# Minibinder variants against a Fusarium N-acetyltransferase domain

The target is an N-acetyltransferase domain-containing protein from Fusarium.

Target sequence: MPIRLVKASDEDLPAIARIATSAFHPDTDALSRRLFPAHLQPKDIPDGEAAYDWRAARKASSLASAESHLVVAVDDEKEHDERIVGFCLWDAPPAAGGESGPSREIQCAALDKEAFNQMKATVNQDAIETFGEGGIAGVWPPTIRDEA

Starting binder sequence: MVVEFEFPGGKFTIFLKKGLSKKEKKEKLRLFKELMLILMEKYGIPPDAKVKVSVIHSDGNYPEIELLR

Structure prediction before any mutation:
Amino acid sequence: MPIRLVKASDEDLPAIARIATSAFHPDTDALSRRLFPAHLQPKDIPDGEAAYDWRAARKASSLASAESHLVVAVDDEKEHDERIVGFCLWDAPPAAGGESGPSREIQCAALDKEAFNQMKATVNQDAIETFGEGGIAGVWPPTIRDEA
Amino acid sequence: MVVEFEFPGGKFTIFLKKGLSKKEKKEKLRLFKELMLILMEKYGIPPDAKVKVSVIHSDGNYPEIELLR
Repeated sequence: MPIRLVKASDEDLPAIARIATSAFHPDTDALSRRLFPAHLQPKDIPDGEAAYDWRAARKASSLASAESHLVVAVDDEKEHDERIVGFCLWDAPPAAGGESGPSREIQCAALDKEAFNQMKATVNQDAIETFGEGGIAGVWPPTIRDEA
Repeated sequence: MVVEFEFPGGKFTIFLKKGLSKKEKKEKLRLFKELMLILMEKYGIPPDAKVKVSVIHSDGNYPEIELLR
């Protein structure tokens, strides 16, 4: 079985962004249609492609973070441009604010910012309902996170 | 395909490329799940922690996903 898990590098970001963009395409994903509504999409970019750079930048921020782990699955039997067949992302809970992923705002004119903020609020509330006060950050002491 | 695992102390998300067979998806999910368990141990998340699993299916051909417990 020639699949290897490898820590991602900057050169993997295009493949990572392509996989994520395909998975969350507005043609097939209602949340993505809400976040990237037709009226905000630039006319000179194919439908669903305006999020690609935004997703790449979010993963680049994750790659730079000491508290995240971005790992790719490599198939050595495929050609170089098809060798990344999946990836995973581990996010530690944010220390404050309840936001996972990049803490700095990444601009995207095609993104409905209000819809994105509402989605984040909804996800946080669901985590509180599932795991109790503080959500995924709340009850578990972050013993390893303090060494960063 | 996107599978998201949420638990106290972290979140782990698996993304698989479109076009993989059901068998290929199952094997890759197994490998990433093993990595998740290693990271959970590294960060001191107990093996009996509550885990919420969310599955997003991009092509309608989904392997079953076994929860951690």

All structures and effects on binding are computed estimates, not experimental measurements.

## 1. Helix position 32

The modeled complex suggests that p.Phe32Leu in the starting binder loosens binding. Phe32 lies against target Leu5, Ala73, Gly86, Phe87 and Cys88, whereas leucine reaches only Leu5 and Cys88. Binder His57 gains contacts with target Ala23 and Thr28, but the smaller side chain probably underfills this hydrophobic patch. The starting design remains the current lead.

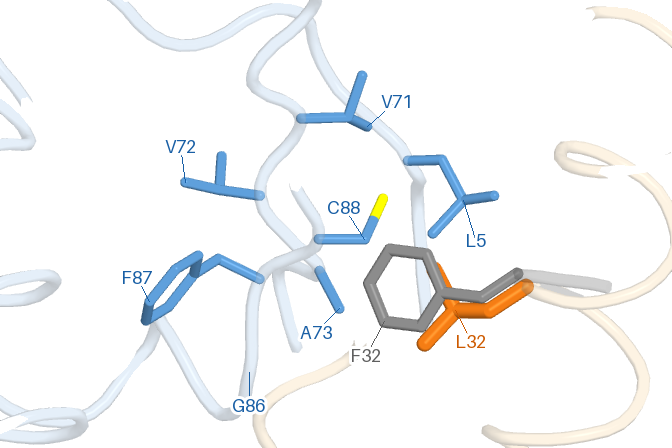
Binder p.Phe32Leu near target Leu5, Ala73 and Cys88, with the old side chain gray, the new one orange and target residues blue. Each close-up shows one of several predicted models, with close polar atoms joined by dashes; only those that persist from model to model count as bonds in the text.

## 2. Positions 8, 9 and 10

When p.Pro8Leu, p.Gly9Val and p.Gly10His are introduced into the current lead, predicted binding declines sharply. Originally, Pro8 rests on target Phe131, Gly9 forms a backbone hydrogen bond with target Ile136, and Gly10 grazes the surface. The variant cannot be placed reliably, so its contacts are unknown. Replacing proline and glycine may disrupt the turn between the binder's first two strands. The edits are dropped.

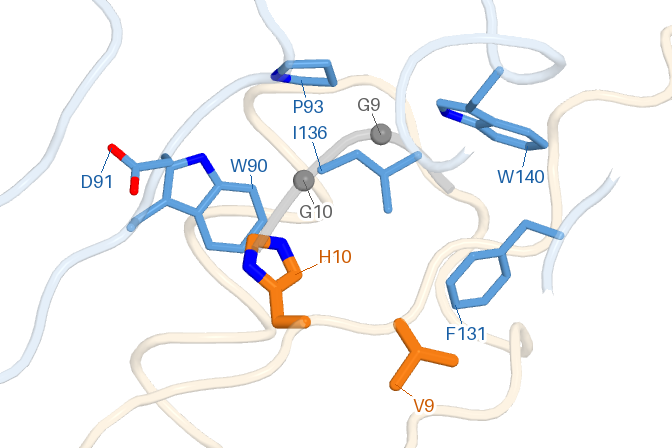
Edits p.Gly9Val and p.Gly10His, overlaid on the earlier pose, near target Asp91, Pro93 and Ile136.

## 3. Positions 7, 15 and 17

With p.Phe7Val, p.Phe15Leu and p.Lys17Phe applied, binding is presumably much reduced. Val7 still meets target Trp90, and Leu15 retains target Ala20, Phe24 and Phe87. Phe17 keeps target Val85 but loses Ile19, while binder Lys18 leaves target Ser22. Binder Leu20 and Ile45 gain contacts. These modest shifts do not explain so large a decline, and the whole set is discarded.

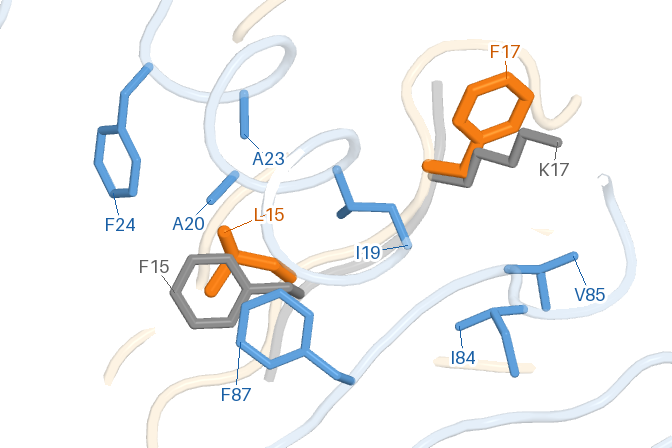
Edits p.Phe15Leu and p.Lys17Phe near target Ile19, Phe24, Val85 and Phe87.

## 4. Helix position 32

The model suggests that p.Phe32Trp greatly loosens binding. Tryptophan touches the same target residues as phenylalanine, although binder Tyr43 loses target Ile144. Contacts alone say little here, but the larger ring may fit too tightly. Since leucine also fares worse, the site appears selective for size, and Phe32 stays.

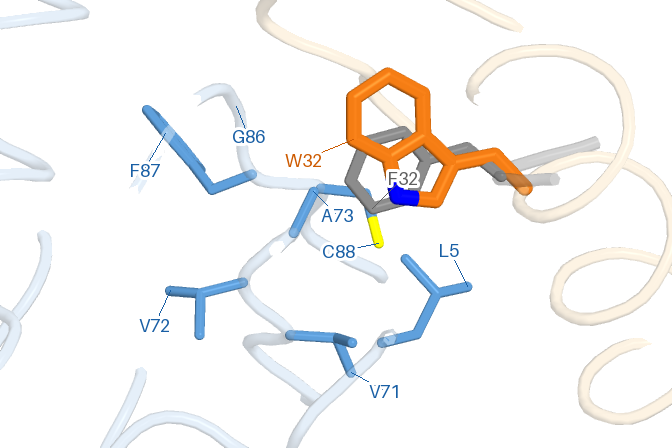
Edit p.Phe32Trp near target Leu5, Ala73, Phe87 and Cys88.

## 5. Helix position 28

When p.Lys28Ile is introduced, predicted binding improves. Both side chains meet target Ile3 and Val85, but isoleucine plausibly suits these nonpolar neighbors better because it brings no charge. Binder Leu20 also reaches target Val85, and binder Glu24 forms a salt bridge with target Lys78, while binder Tyr43 loses target Ile144. This variant becomes the current lead.

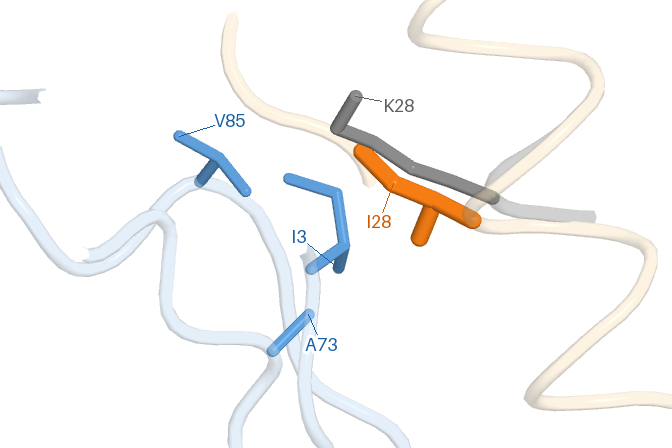
Edit p.Lys28Ile near target Ile3, Ala73 and Val85.

## 6. Strand position 6

With p.Glu6Arg applied, binding is presumably maintained. Glutamate sits near the like charge of target Asp126 and rests on target Phe131. Arginine forms a salt bridge with Asp126 but gives up Phe131, so gain and loss may cancel. The current lead is unchanged.

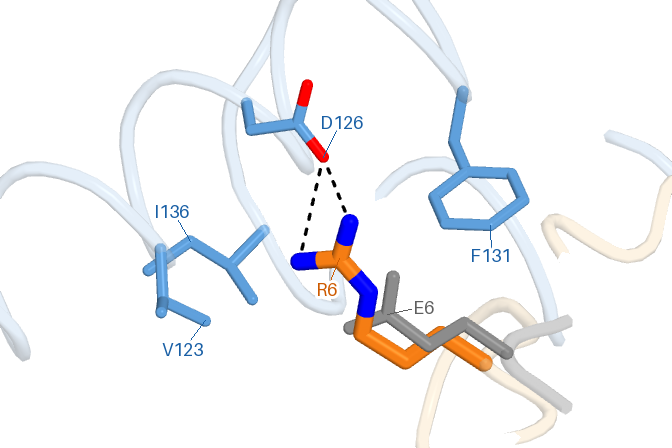
Edit p.Glu6Arg near target Val123, Asp126 and Phe131.

## 7. Helix position 31

The modeled complex suggests that p.Leu31Thr leaves binding essentially unchanged. Leucine spans target Ile3 and Leu5, while the shorter threonine reaches only Leu5. The Ile3 contact from this position therefore seems dispensable. Leu31 is retained.

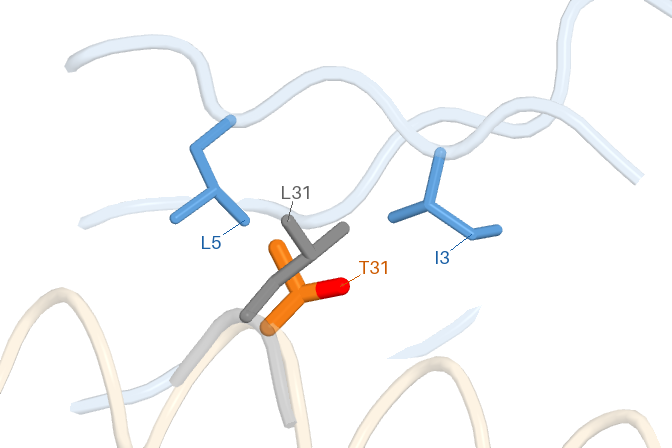
Edit p.Leu31Thr beside target Ile3 and Leu5.

## 8. Loop position 45

When p.Ile45Val is introduced, predicted binding holds steady. Isoleucine sits against target Trp90, which valine only brushes. Other binder residues also cover that ring, perhaps making the loss easy to absorb. The edit is not carried forward.

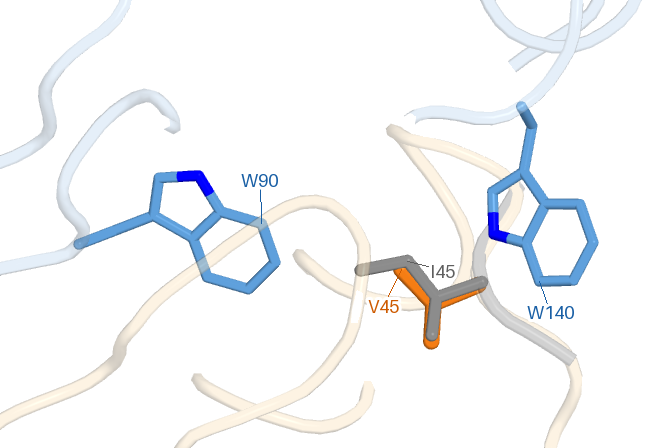
Edit p.Ile45Val near target Trp90 and Trp140.

## 9. Helix position 28

With p.Ile28Phe applied, binding is presumably far weaker. The ring keeps target Ile3 but trades Val85 for Ala73 and Gly86, and binder Phe32 loses its own contact with Gly86. Unlike isoleucine or flexible lysine, the rigid ring probably intrudes on space that Phe32 needs. Ile28 stays.

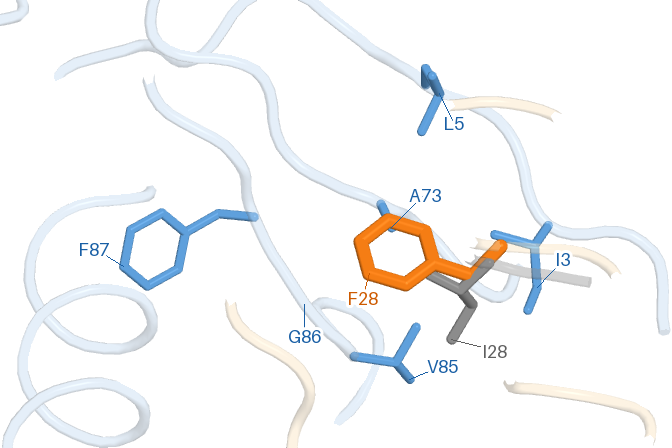
Edit p.Ile28Phe near target Ile3, Ala73, Val85 and Gly86.

## 10. Helix position 23

The model suggests that p.Lys23Arg makes little difference to binding. Lysine has no persistent target contact, whereas arginine keeps the positive charge and reaches target Met1. Contact with this chain end apparently adds little, and the current lead stands.

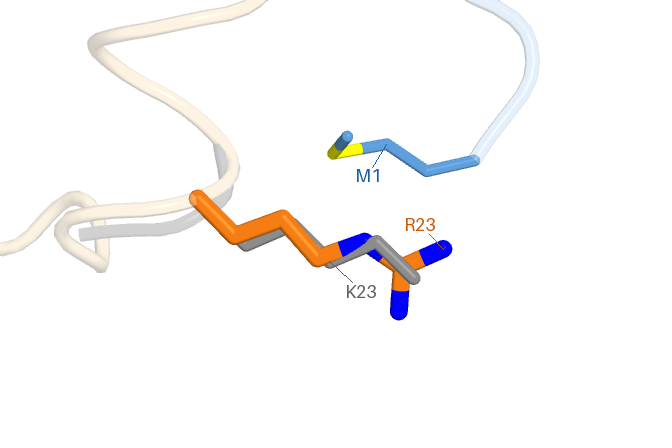
Edit p.Lys23Arg beside target Met1.

## 11. Strand positions 6, 10 and 15

When p.Glu6Arg, p.Gly10His and p.Phe15Val are introduced together, predicted binding improves. Arg6 replaces charge repulsion with a salt bridge to target Asp126 and hydrogen-bonds to the backbone of target Val123, though it leaves Phe131. His10 lies against target Trp90, Ala92 and Pro93, where glycine made only glancing contact. Val15 exchanges target Ala20 and Phe24 for Ile19 while keeping its packing and backbone hydrogen bond with Phe87. Binder Phe12 also gains target Leu89.

Arg6 alone was neutral, so the benefit probably involves the other edits or the combination, but neither is isolated. All three enter the current lead.

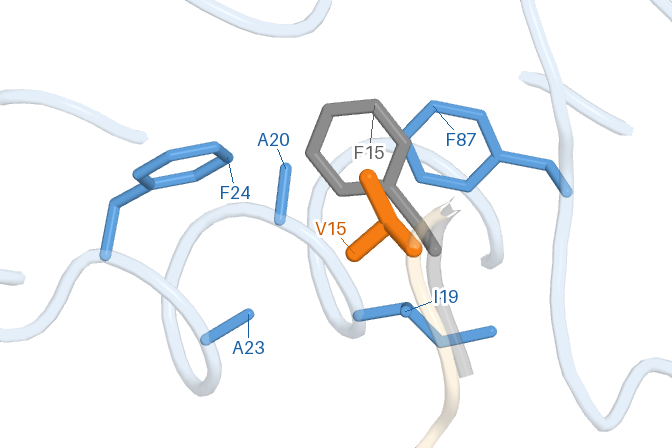
Edit p.Phe15Val near target Ile19, Ala20, Phe24 and Phe87.

## 12. Loop positions 9, 62 and 69

With p.Gly9Asn, p.Tyr62Lys and p.Arg69Asn applied, binding is presumably maintained. Asn9 skims more of the target than glycine does, including Gly134 through Gly138, but settles on none of it. Positions 62 and 69 stay clear of the target. A new hydrogen bond from binder His10 to target Trp90 and extra packing by binder Glu27 and Phe32 bring no evident benefit. The edits are set aside.

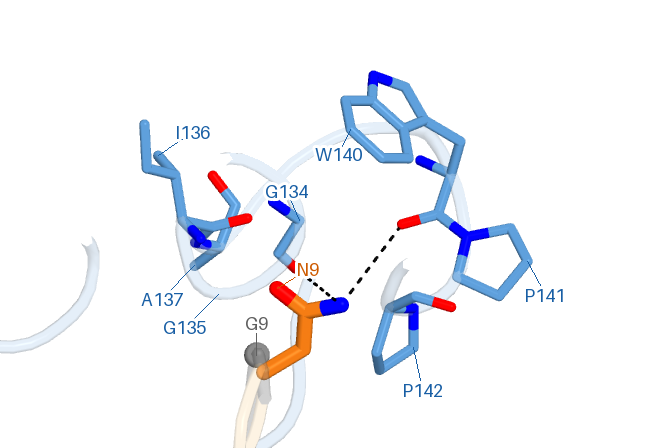
Edit p.Gly9Asn near target Gly135, Ile136 and Trp140.

## 13. Positions 8, 10 and 50

The modeled complex suggests that p.Pro8Met, p.His10Ile and p.Lys50Trp together loosen binding. Met8 loses proline's contact with target Phe131, Ile10 keeps target Trp90 but not Ala92 or Pro93, and Trp50 lacks even lysine's light contact with target Thr130 and Phe131. The binder shifts, its Arg6 gaining packing with target Val123 and its Tyr43 losing target Ala92. Poorer packing around the turn is a plausible cause, though no single edit can be blamed. None is kept.

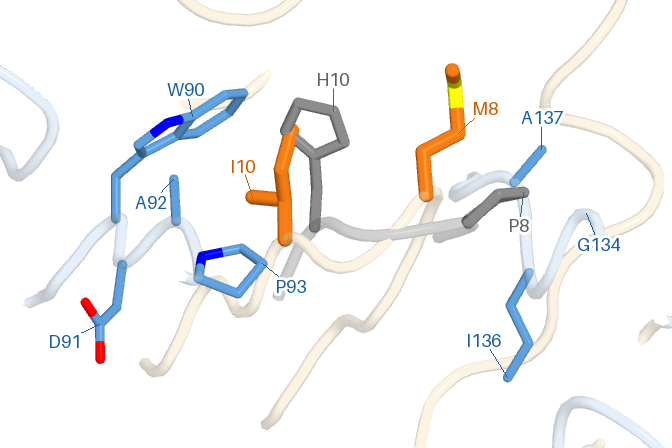
Edits p.His10Ile and p.Pro8Met near target Trp90, Ala92, Pro93 and Ile136.

## 14. Helix position 31

When p.Leu31Glu is introduced, predicted binding holds steady. Glutamate preserves the contacts with target Ile3 and Leu5, perhaps through its methylene groups while its charge faces solvent. Together with the threonine variant, this suggests a tolerant edge position. The current lead keeps leucine.

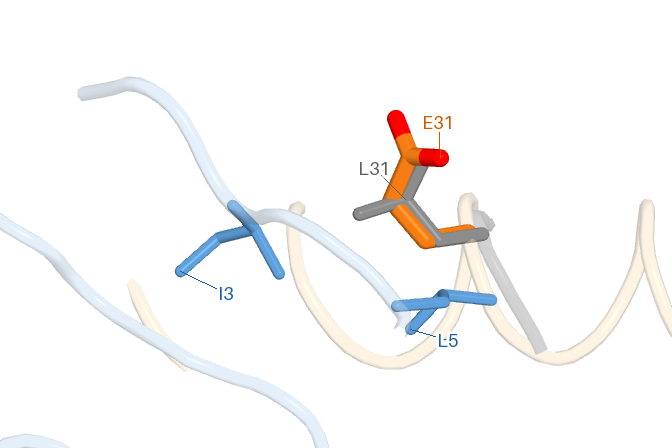
Edit p.Leu31Glu beside target Ile3 and Leu5.

## 15. Positions 15, 39 and 48

With p.Val15Ile, p.Leu39Ile and p.Asp48Asn applied, binding is presumably about the same. The longer Ile15 adds target Phe24 to Ile19 and Phe87, while Ile39 keeps target Trp90 but loses His69. Position 48 remains away from the target, and binder His10 gains a hydrogen bond to Trp90. These conservative changes may offset one another and are not adopted.

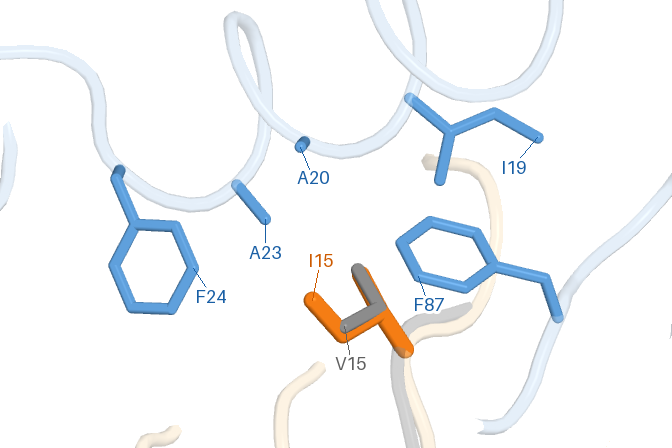
Edit p.Val15Ile near target Ile19, Phe24 and Phe87.

## 16. Positions 18, 27 and 35

The model suggests that p.Lys18Glu, p.Glu27Ser and p.Leu35Phe together have little effect on binding. Glu18 loses lysine's hydrogen bond to the backbone of target Ser22, and Ser27 largely withdraws from target Met1. Phe35 keeps target Val71 and swaps Leu5 for Cys88. The lost contacts may be minor or compensated by the new ring. The current lead is retained.

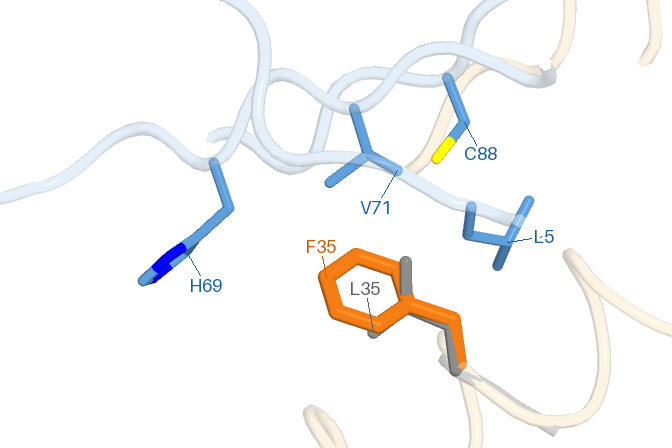
Edit p.Leu35Phe near target Leu5, Val71 and Cys88.

## Final design and target preferences

The best design is variant 11, carrying p.Glu6Arg, p.Gly10His, p.Phe15Val and p.Lys28Ile. Its interface is modeled with confidence, and its predicted binding is far better than that of the starting design.

Final binder sequence: MVVEFRFPGHKFTIVLKKGLSKKEKKEILRLFKELMLILMEKYGIPPDAKVKVSVIHSDGNYPEIELLR

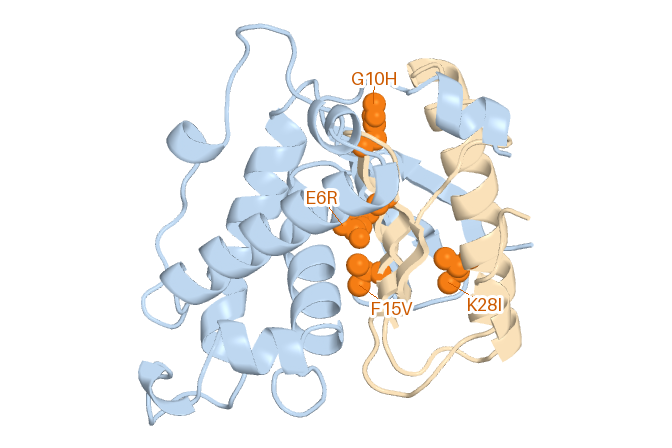
The final complex, with the target pale blue, the binder pale orange and side chains that differ from the start as orange spheres.

The predictions favor a binder that pairs with the target's exposed strand, using backbone hydrogen bonds from binder positions 11, 13, 15 and 17 to target Asp91, Leu89, Phe87 and Val85. Beside it, the helix does best with phenylalanine at 32 and a compact aliphatic residue such as isoleucine at 28. Binder Phe7, Phe12, Leu39, Met40 and Tyr43 provide nonpolar cover for target Trp90, although their individual contributions are untested.

Arginine at binder position 6, facing target Asp126, is favored as a set with histidine at 10 and valine at 15, where isoleucine also appears acceptable. Positions 23, 31 and 45 tolerate the substitutions tried. The predictions argue against leucine or tryptophan at 32 and against phenylalanine or the original lysine at 28. They also suggest caution in remodeling the turn, since both variants that replace Pro8, each alongside other edits, fare worse.